Side-chain changes in a minibinder against a polymerase nucleotidyl transferase domain

The target was a polymerase nucleotidyl transferase domain-containing protein from unclassified Elusimicrobiota.

Target sequence: MNLSFKSRILRKILNRFFLNEQKKYYINELARQIEEDTKNVYRYLLQLEHTGVLKSEFSGKERYFSANRKNSLYSGYKKIFLKNAGIEIFLKDVLRNIRGIEEVYIFGSYPNNNYRADSDIDLLIVGDHDIMVTQRQLNKIQKNTGCEINAVNMTKKEIKEKKNNRDQFIRGIFNKKTIKIL

Starting binder sequence: NEYEEVKEEAKEALKKAKEMAKKGGDSEALGLLIFYLMLLLMEADEDDPEIKEMRKEAIELHQEVKKKQ

Structure prediction before any mutation:
Amino acid sequence: MNLSFKSRILRKILNRFFLNEQKKYYINELARQIEEDTKNVYRYLLQLEHTGVLKSEFSGKERYFSANRKNSLYSGYKKIFLKNAGIEIFLKDVLRNIRGIEEVYIFGSYPNNNYRADSDIDLLIVGDHDIMVTQRQLNKIQKNTGCEINAVNMTKKEIKEKKNNRDQFIRGIFNKKTIKIL
Amino acid sequence: NEYEEVKEEAKEALKKAKEMAKKGGDSEALGLLIFYLMLLLMEADEDDPEIKEMRKEAIELHQEVKKKQ
């Protein structure tokens, strides 16, 4: 049974914190970065602190929130969320609507470092798609999540040729864990 | 409607969490299920008396799990 995470605000908040675990955010700052109403963001942050996934501290008059990484269940909380509503779901939803994309893989540190927050998201995007249209959509995801997304674009013909030629880059990708999202 | 779907899912998660708490054993799995339940209840109709009761029960289970850690 899939957790739906119907609230866009909840999804944006948790993606921001889980993908940027070393950072802290003041309430107005976070609301601006994820482009959501400050009052609603604050309400969700208080509830998330109550669950123990986030914590808050004061710096003078200002309250800031951060990932509560010392919580013994934190890594489990992160896995549950990211599997159901994380960056993989964002990427899938955006990229499946771009004409010409046939396959998309996440490779590199993200699938191999247990969802490490400071890791770049490395994508291999296969198809005859418009690269500039694709990059514009990826830039929007970067803004909302705060993580860097690096895309390598290839046609199906190019990837087949590189596999046949035992290309070291392609071999390096597929000899390690990857996540196919399309 | 969407509130009814979330409510039914929360009922199932709460039932399972209570069963797991009675059996004991895998406290990590129970803690994760309670977290999932608490997130479901955040998306539910907060004015619904059944949601209010489930939220109270989820909080109590959460405290019990923390005491065993």

All structures and binding outcomes described here were predicted computationally, and none was observed experimentally.

In the first round, E43Q made the starting design a much stronger predicted binder and became the incumbent. On the binder's second helix, E43 had lain against target F5 and K6, hydrogen-bonding to the K6 backbone. Q43 bonded to the backbone of S4, K6 and S7 and rested against S7 and L10. An amide can donate as well as accept hydrogen bonds, which probably suited this loop better than a charged carboxylate.

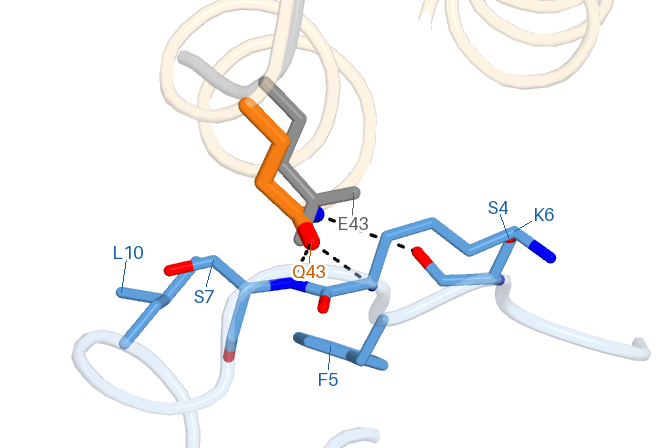
E43Q beside target S4, F5, K6, S7 and L10, with the old side chain in gray, the new in orange and target residues in blue. These views use one predicted model apiece and draw its polar contacts as dashes; the discussion ignores those that don't recur across predictions.

The G31S/I59M variant was compared with the incumbent, and its predicted binding was judged worse. Like the glycine, S31 only grazed target L73 and Y77, while M59, on the third helix, loosened the contact I59 had made with target H50. That loosening may have mattered, but the two changes could not be separated.

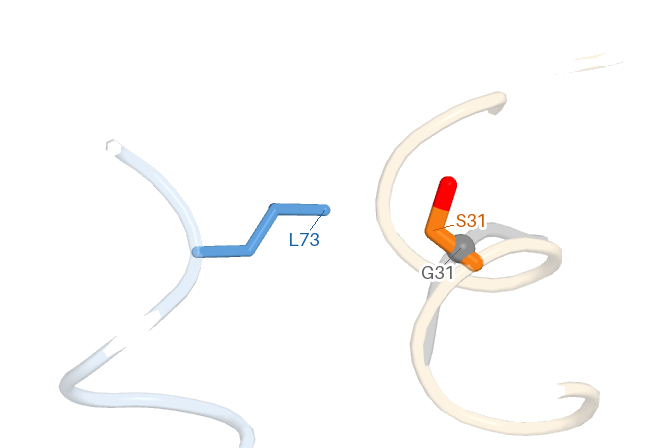
G31S with target L73.

Computationally, the binder carrying G31S and Q43N bound very unfavorably compared with the incumbent. It could not be placed reliably on the target. Asparagine keeps the amide but is one carbon shorter, so it may have fallen short of the target's S4, K6 and S7 backbone, although G31S could also have contributed.

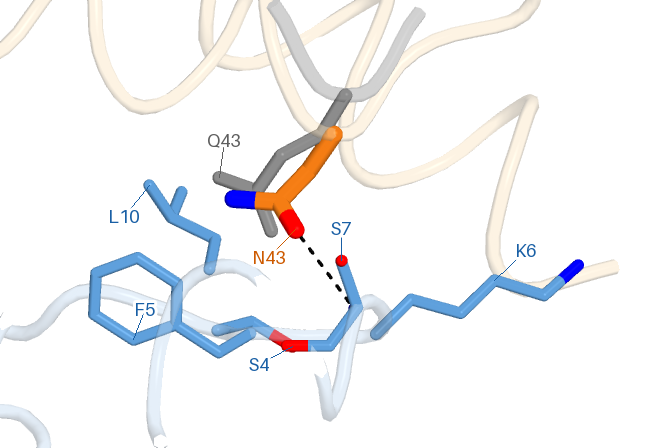
Q43N with target S4, F5, K6, S7 and L10.

With Y36M and Q69I, the design was a stronger predicted binder and replaced the incumbent. Y36 had lain against target L3, whereas the flexible M36 also reached M1 and I80. At the binder's C terminus, I69 settled against target L73, which Q69 had only brushed. Binder L33 also met target M1, and binder E9 engaged N2 and the S4 backbone. Both changes put nonpolar side chains against nonpolar surface, and either or both could explain the gain.

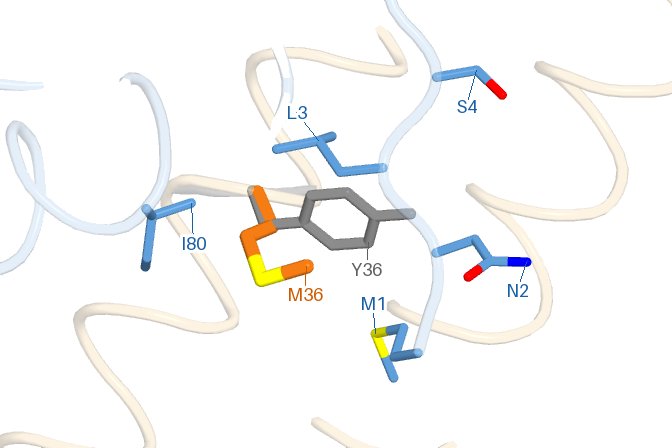
Y36M with target M1, N2, L3, S4 and I80.

The E5L variant was assessed next, and its predicted binding was judged far worse. E5, on the first helix, had formed a salt bridge with target K6. Leucine cannot pair with that charge, and the variant had no dependable binding position, suggesting that the bridge helped anchor the helix.

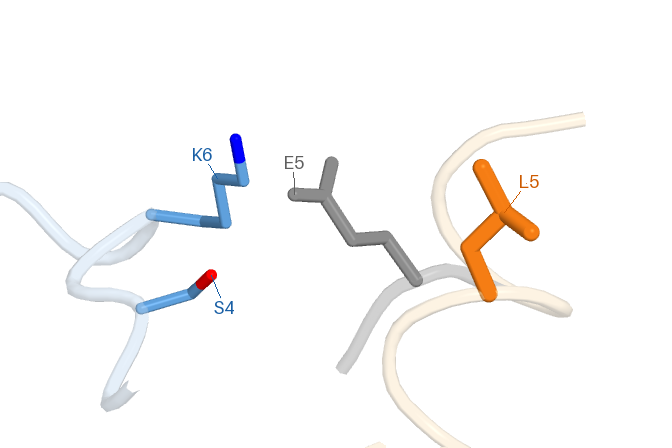
E5L, superimposed on the earlier design's pose, with target S4 and K6.

In the model, the binder carrying M42F and E46L bound much less favorably than the incumbent. M42 had nestled against Y44, Q47 and L48 on a target helix, while E46, in a binder loop, had skimmed target R43. The variant's placement was uncertain. A rigid ring may have fitted poorly where methionine could bend, or removing an acid near R43 may have been costly.

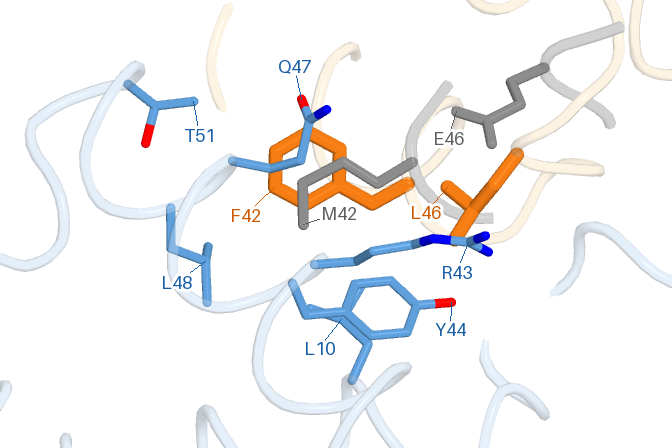
M42F and E46L with target L10, R43, Y44, Q47, L48 and T51.

As a variant of the incumbent, L32M was a much weaker predicted binder. L32, on the second helix, had sat against target L73, G76, Y77 and I80. M32 kept the others but lost L73, and binder E9 drew away from target N2. An unbranched chain apparently filled this helical patch less well, though the loss was large for so modest a change in contacts.

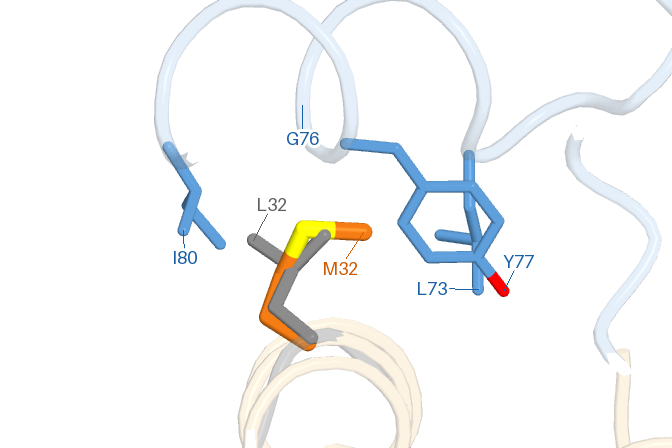
L32M with target L73, G76, Y77 and I80.

Predicted binding of the E12Q/I59V variant was judged worse than the incumbent's. Before and after the changes, binder position 12 made only marginal contact with target M1, as did position 59 with target H50. The contacts did not explain the decline.

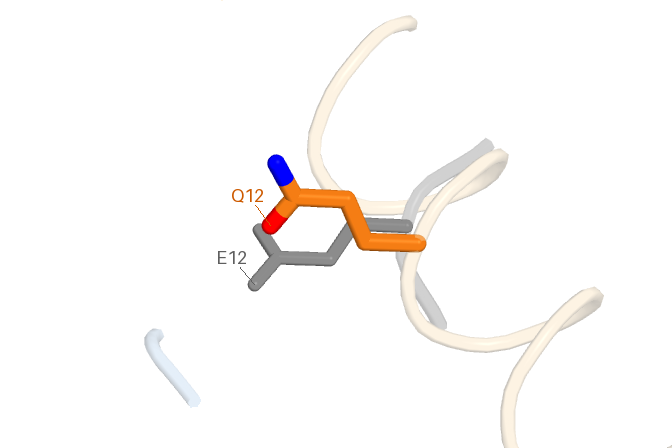
E12Q, with no target residue close enough to be drawn.

Computationally, the binder carrying F35Q compared very poorly with the incumbent. F35, on the second helix, had covered target T51, V53 and Y77, and with glutamine no reliable arrangement of the complex emerged. A smaller, polar side chain probably could not replace the ring on this largely nonpolar surface.

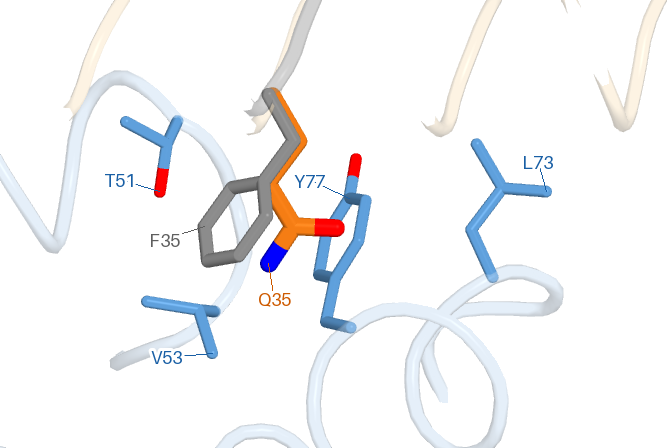
F35Q, superimposed on the earlier design's pose, with target T51, V53, L73 and Y77.

Together, A13M and L32Y gave a much weaker predicted binder. A13 had touched target M1, but M13 found no steady partner. Y32 met the same target residues as leucine, yet binder E5 lost its salt bridge to K6, and binder E9 lost its N2 contact and a hydrogen bond to S4. Either larger side chain might have shifted the first helix away from the target.

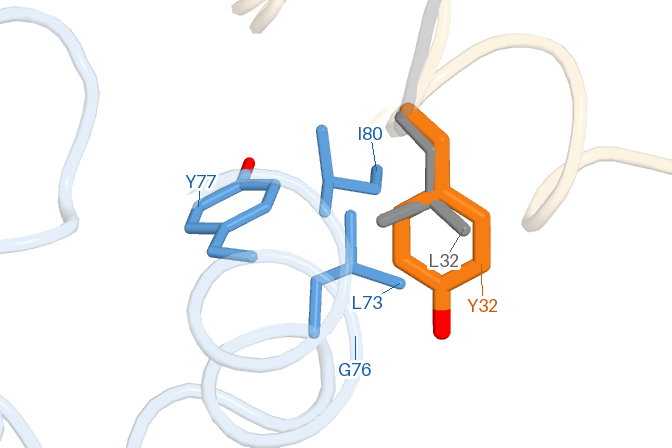
L32Y with target L73, G76, Y77 and I80.

The L40Y/E46Q variant was set against the incumbent, and its modelled binding was judged worse. Y40 lay against target L3 as leucine had, and Q46 brushed Q47 as well as R43. Binder M42 gained target L10, but binder E9 lost its hold on N2 and S4. The bulkier tyrosine may have disturbed that loop, though the lost charge at position 46 could also have mattered.

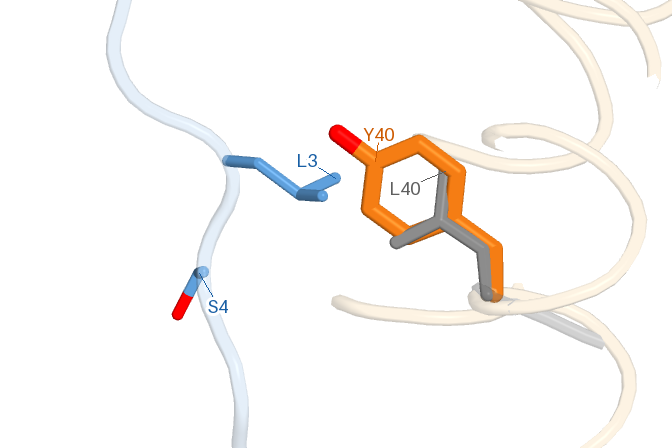
L40Y with target L3 and S4.

In the calculation, the binder carrying E9D and E12T bound unfavorably relative to the incumbent. The shorter D9 kept a hydrogen bond to target S4 but lost the S4 backbone and N2, and T12 gave up a faint contact with target M1. Binder L39 exchanged target L3 for L14. Since position 9 kept its charge, reach may have been what it lacked.

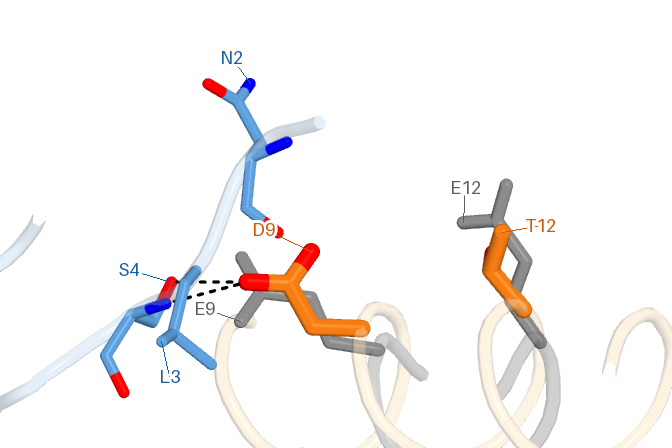
E9D and E12T with target N2, L3 and S4.

L32I yielded a stronger predicted binder and became the incumbent. I32 retained target L73, G76, Y77 and I80. Binder F35 now also reached I80 and binder L39 reached L14, while binder V6 left target K6. Isoleucine matches leucine in size but branches nearer the backbone, which perhaps let the second helix seat more snugly.

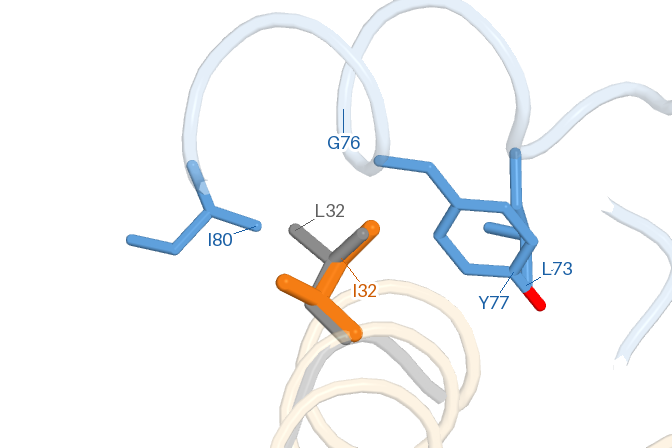
L32I with target L73, G76, Y77 and I80.

For the E9R/Q43M variant, predicted binding was judged far worse than the incumbent's. E9 and Q43 had both hydrogen-bonded to the target's N-terminal loop, and without them the binder could not be positioned with confidence. Methionine lacks the amide, and arginine reverses the charge near a loop bearing K6, so either change could have been responsible.

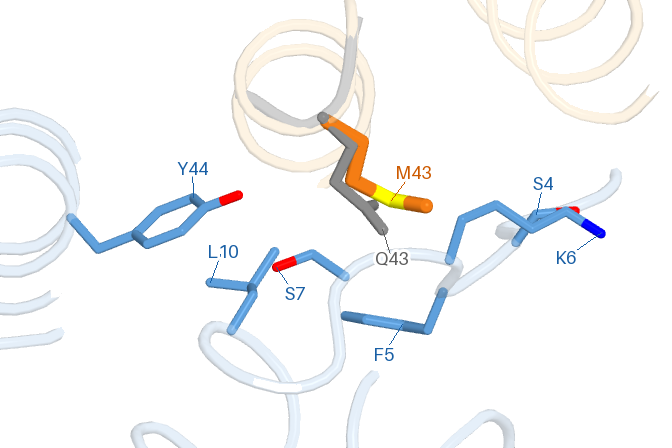
Q43M, superimposed on the earlier design's pose, with target S4, F5, K6, S7, L10 and Y44.

Computationally, the I59R binder bound less favorably than the incumbent. R59, like I59, scarcely met target H50. Elsewhere, binder A13 gained target M1, but binder E5, E9 and I32 lost contacts with S4, N2 and L73, respectively. The effect seemed indirect, and because methionine and valine here had also appeared in weaker variants, I59 may have supported the binder's own fold.

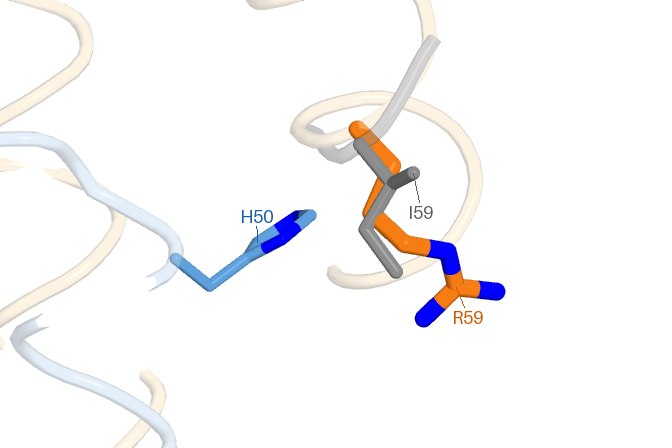
I59R with target H50.

The combination of E9L and M38L produced a much weaker predicted binder. L38 kept methionine's contact with target T51, whereas L9 held none of E9's contacts with N2 and S4. Binder E5, K16 and I32 also lost target contacts, though A13 and H62 gained some. The missing carboxylate was the likelier cause, but M38L was not tested alone.

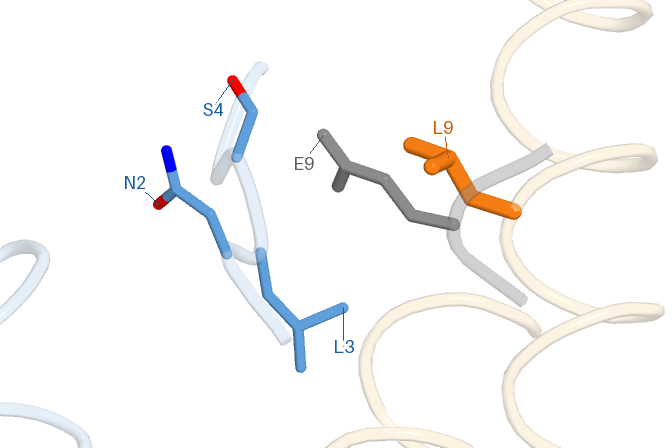
E9L with target N2, L3 and S4.

The best design overall carried L32I, Y36M, E43Q and Q69I. It was predicted to bind far better than the starting design, with a confidently modelled interface.

Final binder sequence: NEYEEVKEEAKEALKKAKEMAKKGGDSEALGILIFMLMLLLMQADEDDPEIKEMRKEAIELHQEVKKKI

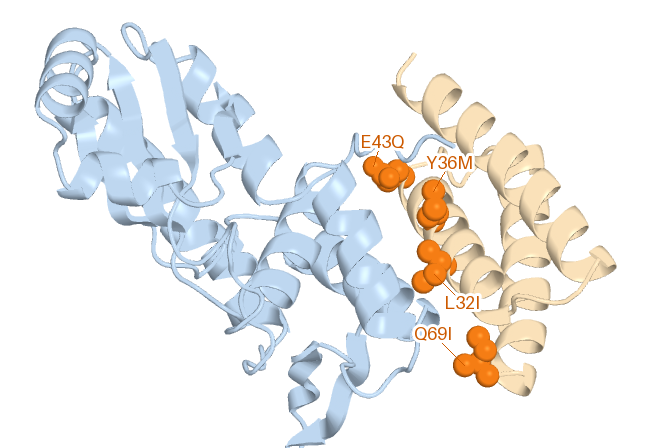
The final complex, with the target in pale blue, the binder in pale orange and side chains that differ from the start as orange spheres.

Along the target's N-terminal loop, the predictions favored polar side chains with sufficient reach: a neutral amide at binder Q43 for the backbone of S4, K6 and S7, an acid at E5 for K6 and, less directly shown, glutamate at E9 for N2 and S4. Elsewhere they favored well-fitted nonpolar groups, with branched I32 against target L73, G76, Y77 and I80, and aromatic F35 over T51, V53, Y77 and I80. Binder M36, against target M1, L3 and I80, and I69, against L73, were supported only as a pair. Binder L39 and M42 extended the nonpolar face toward target F5, L10, L14, Y44 and L48.

The predictions argued against leucine at binder position 5, methionine at 32, glutamine at 35 and arginine at 59. On the weaker evidence of paired changes, they also disfavored shortening or replacing E9 and Q43, serine at 31, and aromatic rings at 32, 40 or 42.